Student: The target is a bacterial tRNA-specific adenosine deaminase: MVLFSASDRQYMQKALTLAKRAGKLGEVPVGALLVDETGKLMGSGYNRSIAASDPTAHAEMNAMRQAAAATGNYRLTGSTLYVTLEPCPMCAGALVWARIKRVVFGAYDPKAGALGSTMDLSVLTSLNHHPEVQGGLMADECAQLLKEFFAKRRKSK

The starting binder is: ESLEEYYRRRMLQAESAKERVYWALKLLVAKDGELRRAKERLEGDPAMFADVAETTEKKSPEIAYEFIDTYLVILAEEVREEEEAASGGNQ

The two are predicted to dock like this:
Amino acid sequence: MVLFSASDRQYMQKALTLAKRAGKLGEVPVGALLVDETGKLMGSGYNRSIAASDPTAHAEMNAMRQAAAATGNYRLTGSTLYVTLEPCPMCAGALVWARIKRVVFGAYDPKAGALGSTMDLSVLTSLNHHPEVQGGLMADECAQLLKEFFAKRRKSK
Amino acid sequence: ESLEEYYRRRMLQAESAKERVYWALKLLVAKDGELRRAKERLEGDPAMFADVAETTEKKSPEIAYEFIDTYLVILAEEVREEEEAASGGNQ
Repeated sequence: MVLFSASDRQYMQKALTLAKRAGKLGEVPVGALLVDETGKLMGSGYNRSIAASDPTAHAEMNAMRQAAAATGNYRLTGSTLYVTLEPCPMCAGALVWARIKRVVFGAYDPKAGALGSTMDLSVLTSLNHHPEVQGGLMADECAQLLKEFFAKRRKSK
Repeated sequence: ESLEEYYRRRMLQAESAKERVYWALKLLVAKDGELRRAKERLEGDPAMFADVAETTEKKSPEIAYEFIDTYLVILAEEVREEEEAASGGNQ
């Protein structure tokens, strides 16, 4: 079992709080935080694809946009990304371009996860950056939130 | 002009990061009153307020607003947890 620090758990709990916010707004409940090497919050986000009319407005993308704007640089070297759901191919590609040092995710995504489930962009040797990847932090809590969200959609009709 | 439209306009016209935070907080609470206690906590802590203003200073108004939104949502959960711990429970 991978050991997560108390700080990792605190950051994932905050990402989970943002995921719940997305769910309350009718968005898929995914949340993300991005911190620098000192633990300073660089960016945060939750899924807003519907509200923004933007297929790329995933939690990870919003967190990385926040961080890039704050630093004036698309390279987010040394940073750690916490996200409640395994990144999809789009977000996994984006975090490689952003030079994210470490990705910590909650629930695995067996249908679309690109950091171990359906593919693993972190080990694709043709790319010029390979983040450290650790999944499963608070996985049951993260997965339960998604399960509840989709169960409600089936009952709304 | 609605209150939300007025707050948004004042936020977009803000001349400093601190002024922008001020108007963003009003807009967020107008949209979601459950954020009121978090807004009060942020405004009552000069170091926290200054940190948010500094962090958002170089962001566009829209990106700054999104940062303040997520910051306040996290803070609201922390405030709620503190109040529950202090009261020892419901009712």

Every structure and binding change here is a computational prediction, not an observation. What do E66R and E78A do to the strength of the complex?

Tutor: They are predicted to weaken it greatly, leaving no reliable pose. Binder Glu66 forms a salt bridge with target Arg48, which an arginine would probably repel. Glu78 only grazes target Lys14.

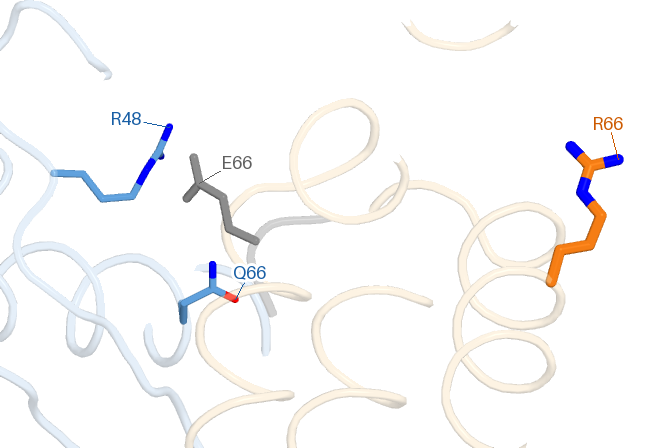
E66R overlaid on the earlier pose near target Arg48 and Gln66, with the old side chain gray, the new orange and target residues blue. The close-ups each come from a single predicted structure, whose polar contacts are dashed; only those that persist from model to model count as bonds in the text.

Student: Imagine the starting binder with M48E and T70S. How would its affinity compare?

Tutor: Predicted affinity is higher, making this the running best. Binder Ser70 gives up threonine's packing against target Tyr46, keeps the Leu18 and Ser44 contacts, and adds a hydrogen bond to Ser44's backbone. A smaller hydroxyl side chain may fit better, though position 48, without steady contacts, could also contribute.

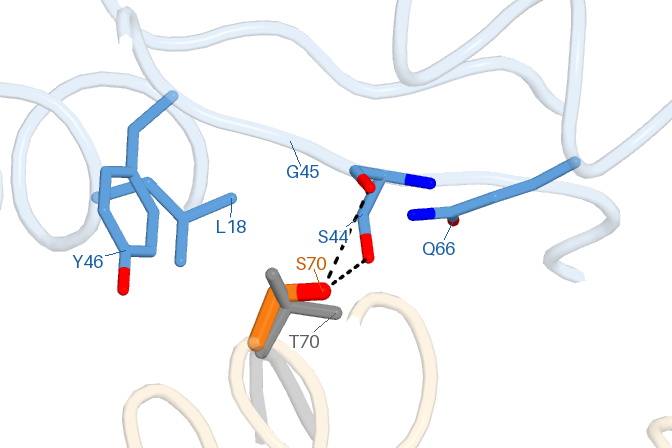
T70S beside target Leu18, Ser44 and Tyr46.

Student: Should I expect D32N and K59Y to leave binding intact?

Tutor: No, predicted binding is far worse. Neutral Asn32 still touches target Arg21, but the salt bridges to it from binder positions 32 and 69 both disappear. Tyr59 lies against target Ala69 and Ala70, losing lysine's hydrogen bond to the Gln66 backbone.

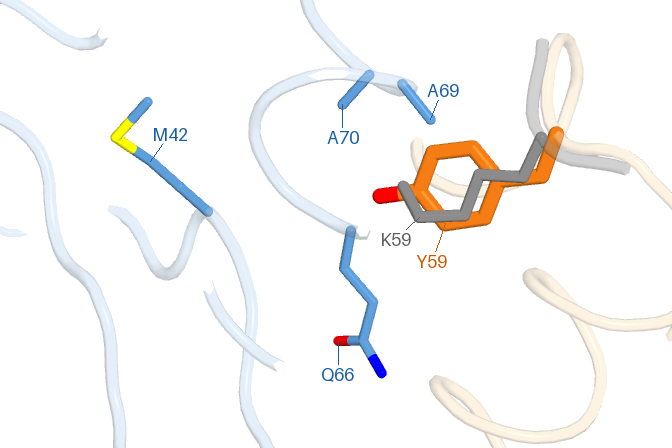
K59Y near target Gln66, Ala69 and Ala70.

Student: Is L35A with E77M a gain-of-binding mutant?

Tutor: No, it loses binding in the prediction. Ala35 drops a marginal contact with target Arg21, while Met77 rests on target Thr17 as glutamate does. The contacts offer little explanation.

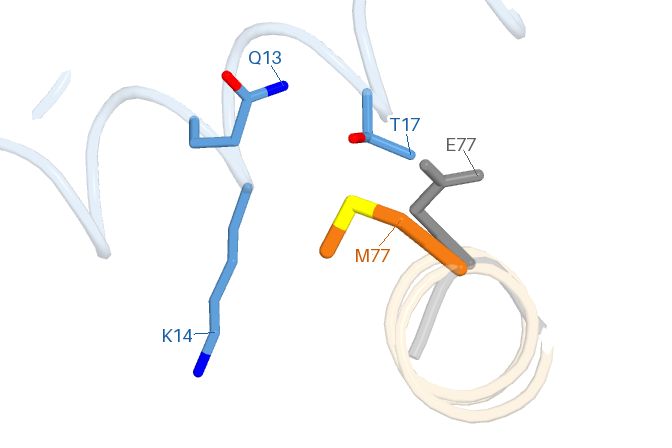
E77M near target Lys14 and Thr17.

Student: What do K58V and I63S do to the complex?

Tutor: They are predicted to weaken it sharply, with no dependable pose. Binder Ile63 packs against target Gln66, and small, polar serine may forfeit that support. Lys58 only brushes target Ala69 and Ala70.

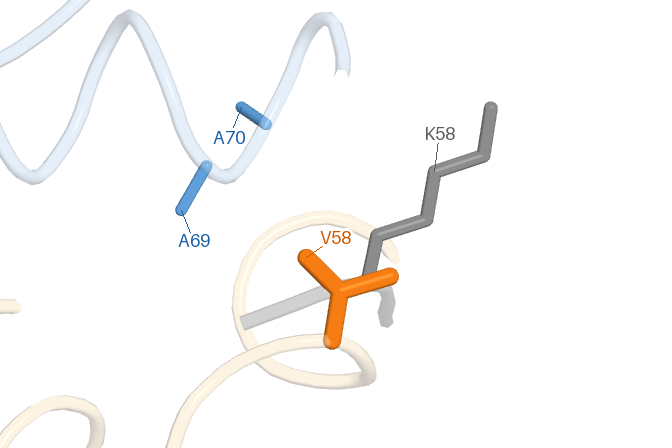
K58V near target Ala69 and Ala70.

Student: How would affinity compare with D32W and V73P?

Tutor: Predicted affinity is much lower, and placement is uncertain. Tryptophan cannot replace Asp32's salt bridge to target Arg21. Proline probably distorts the binder helix where Val73 meets target Leu18 and Arg21.

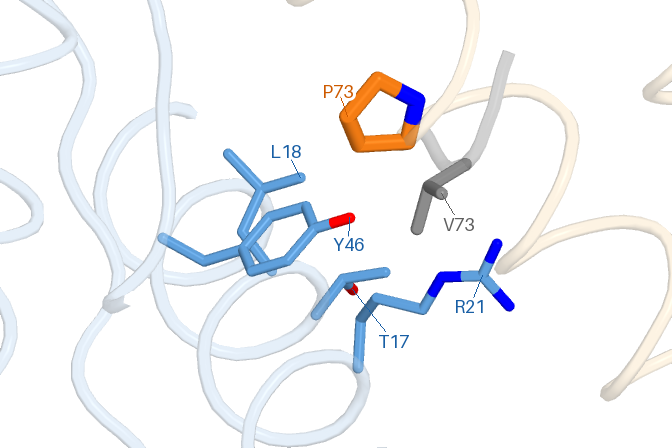
V73P overlaid on the earlier pose near target Leu18 and Arg21.

Student: Would D32K and I74V change binding?

Tutor: Yes, much for the worse in the prediction, with no settled pose. Lysine would put a positive charge beside target Arg21, and valine shortens a side chain resting on target Lys14 and Leu18.

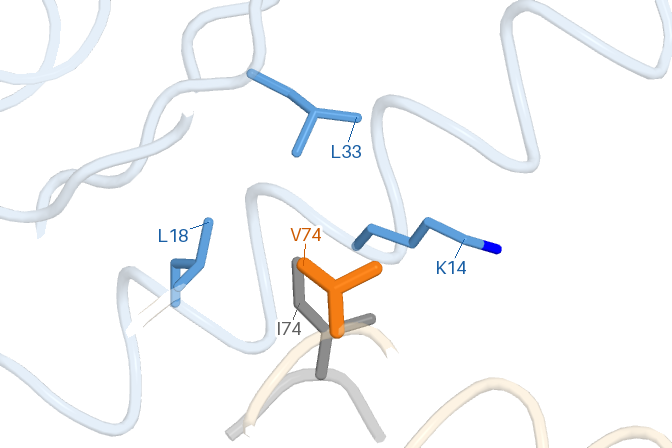
I74V near target Lys14 and Leu18.

Student: Does I74V gain binding when paired with T55V?

Tutor: No, predicted binding falls. Val74 still reaches target Lys14 and Leu18, and Val55 just skims target Lys40 and Ala70. Valine may fill isoleucine's space less well, but neither mutation is isolated.

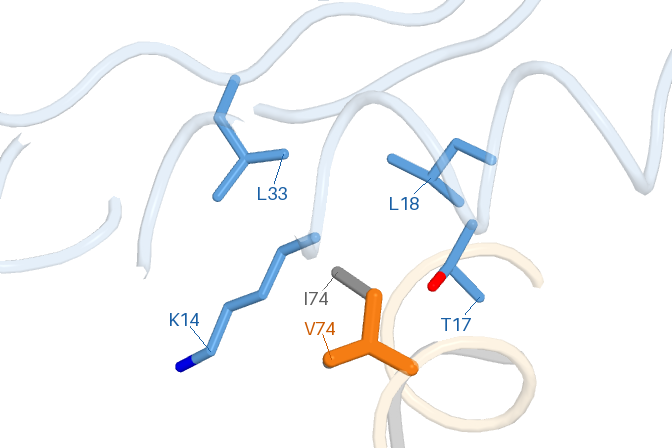
I74V beside target Lys14, Thr17 and Leu18.

Student: What do E34W and T55I do to binding strength?

Tutor: They are predicted to weaken it greatly. Binder Glu34's salt bridge to target Lys24 gives way to tryptophan's faint contact with Arg21, and Ile55 loses threonine's light touch on target Ala70. The missing charge pair seems the likelier cause.

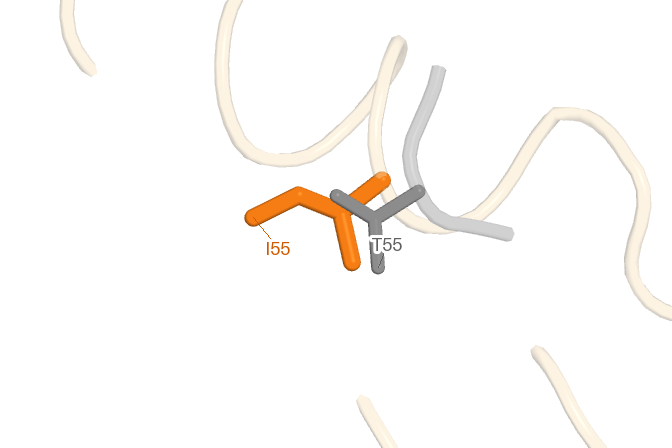
T55I, with no target residue close enough to draw.

Student: Imagine the running best with E66R and I74F. How does it compare?

Tutor: Its predicted affinity is far lower, without a trustworthy pose. Binder Glu66 only grazes target Arg48 in the running best, but arginine could still be repelled. Phenylalanine may crowd target Lys14 and Leu18.

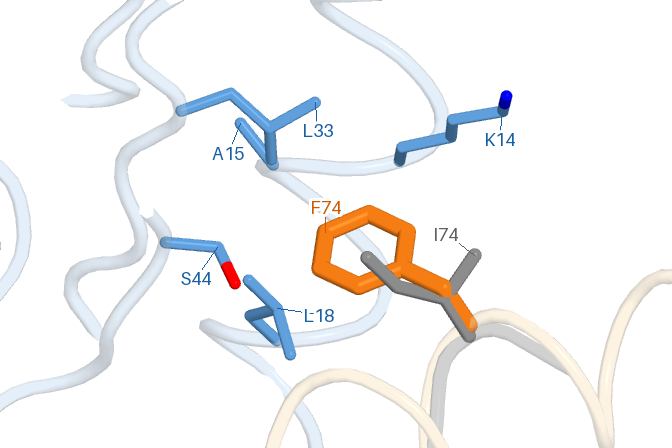
I74F overlaid on the earlier pose near target Lys14 and Leu18.

Student: Should L25A and K59R leave binding intact?

Tutor: Yes, predicted binding is about the same, so the running best stays. Arg59 keeps lysine's contacts, adds a hydrogen bond to target Met42's backbone and reaches Ala70, with no net benefit for the pair. Binder position 25 has no steady contact either way.

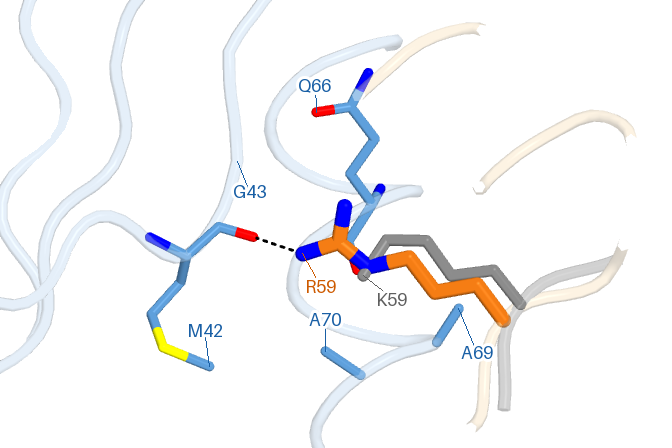
K59R near target Met42, Gln66 and Ala70.

Student: Is F67I with S70M a gain-of-binding mutant?

Tutor: No, predicted binding drops steeply and the pose becomes unreliable. Isoleucine removes the ring lying against target Met42, Gly43 and Gln66. Methionine lacks the hydroxyl that binder Ser70 offers target Ser44, and may be too bulky.

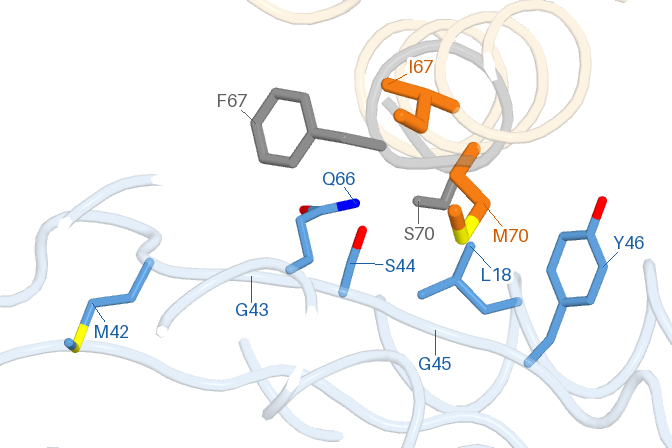
S70M and F67I near target Gly43, Ser44 and Gln66.

Student: What do D51N and K59M do to the complex?

Tutor: They are predicted to strengthen it greatly, and join M48E and T70S in the running best. Met59 loses the hydrogen bond to target Gln66's backbone but packs against Gln66, Ala69 and now Ala70. A flexible, uncharged chain plausibly suits those alanines. Asn51 newly brushes target Lys40 and may share the credit.

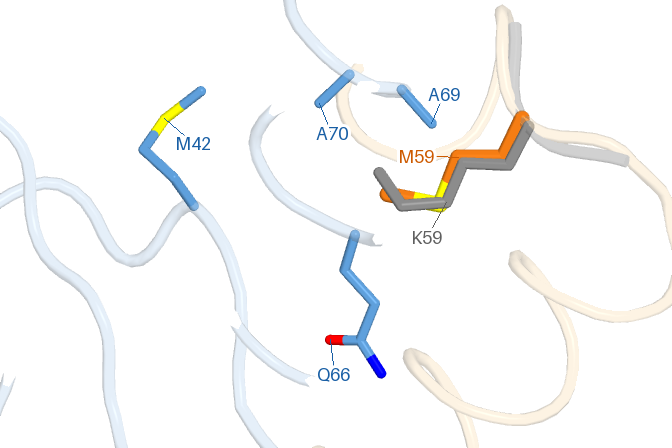
K59M beside target Gln66, Ala69 and Ala70.

Student: How would affinity compare with D32E and K58D added?

Tutor: Predicted affinity is far lower, with no clear pose. Glu32 keeps its charge, but its extra length may misalign the bridge to target Arg21. Asp58 reverses a charge at the edge of target Ala69, Ala70 and Thr71. Either could be responsible.

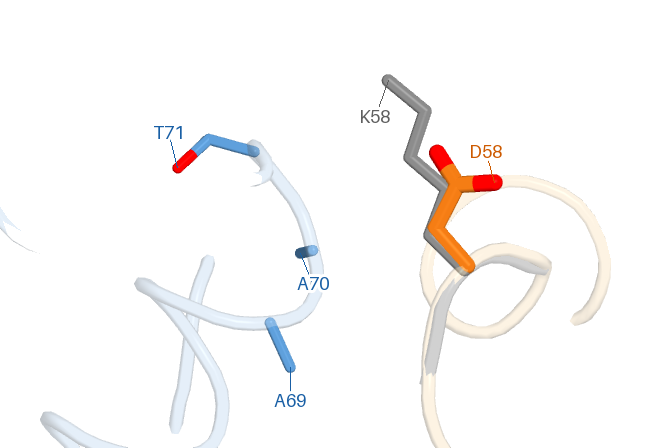
K58D overlaid on the earlier pose near target Ala69, Ala70 and Thr71.

Student: Should I expect E66L and F67L to change binding?

Tutor: Yes, the prediction is worse. In this running best, binder Glu66 bridges to target Arg48, which leucine merely touches. Leu67 keeps target Gln66 but loses the ring's contacts with Leu41 and Gly43.

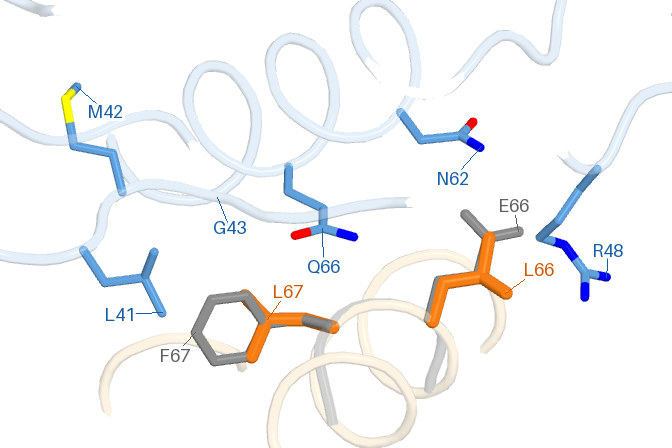
F67L and E66L near target Leu41, Gly43, Arg48 and Gln66.

Student: Do E34L and I74K gain binding?

Tutor: No, they bring a large predicted loss and an uncertain pose. Leucine cannot form the salt bridge to target Lys24, and Lys74 would put a probably unwelcome positive charge against target Lys14 and Leu18.

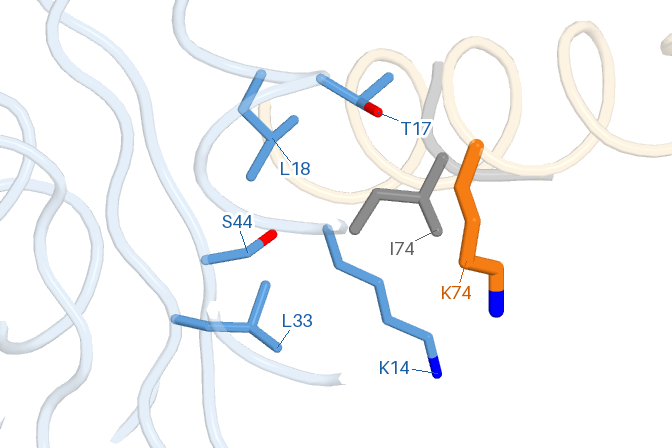
I74K near target Lys14 and Leu18.

Student: What do D32K and D69L do to the complex?

Tutor: They are predicted to weaken it. Both salt bridges to target Arg21 vanish, and Lys32 sets a like charge beside it. Leu69 loses the hydrogen bond to target Tyr46, and binder Ser70 loses its packing and backbone bond with target Ser44. New contacts, binder Glu54 with target Lys40 and binder Tyr71 with target Leu41, apparently cannot compensate.

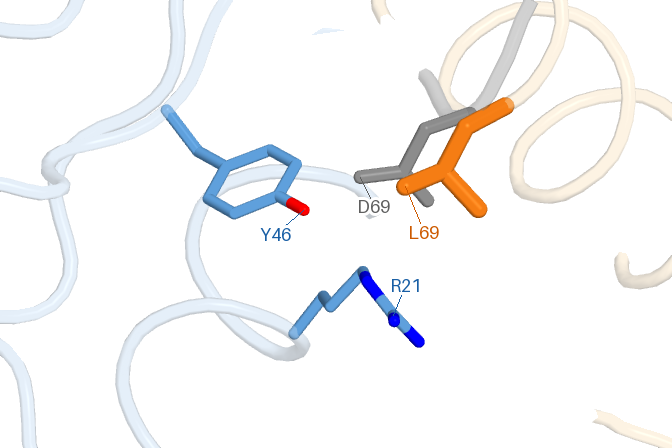
D69L near target Arg21 and Tyr46.

Student: Which design is best overall?

Tutor: The one carrying M48E, D51N, K59M and T70S, predicted to bind far better than the starting binder: ESLEEYYRRRMLQAESAKERVYWALKLLVAKDGELRRAKERLEGDPAEFANVAETTEKMSPEIAYEFIDSYLVILAEEVREEEEAASGGNQ

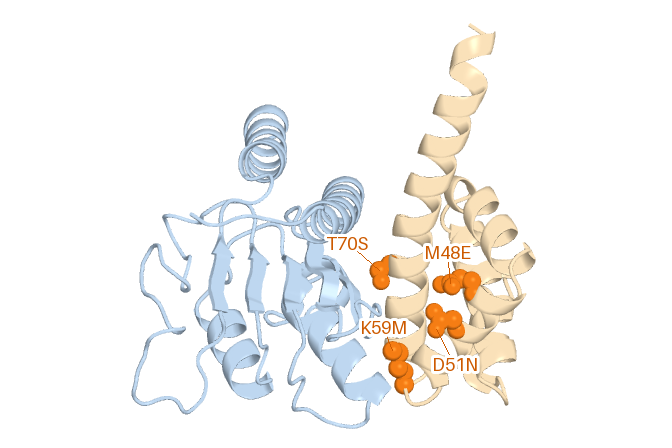
The whole final complex, target pale blue and binder pale orange, with side chains that differ from the start as orange spheres.

Student: What does this target want from a binder?

Tutor: The predictions favor acids facing its positive charges: binder Asp32 and Asp69 at target Arg21, Glu34 at Lys24, Glu66 at Arg48 and Glu78 at Lys14.

They also favor well-fitted nonpolar side chains: binder Met59 and Ile63 against target Gln66 and Ala69, Phe67 over Leu41 and Gly43, and Val73 and Ile74 on Leu18. Binder position 70 appears to want a small hydroxyl for target Ser44, while Glu77 rests on target Thr17.

Because mutations come in pairs, these preferences are inferences. They argue against removing or reversing those negative charges, shrinking binder positions 63 or 67, adding bulk at 70, replacing Ile74, or putting proline in the contact helix.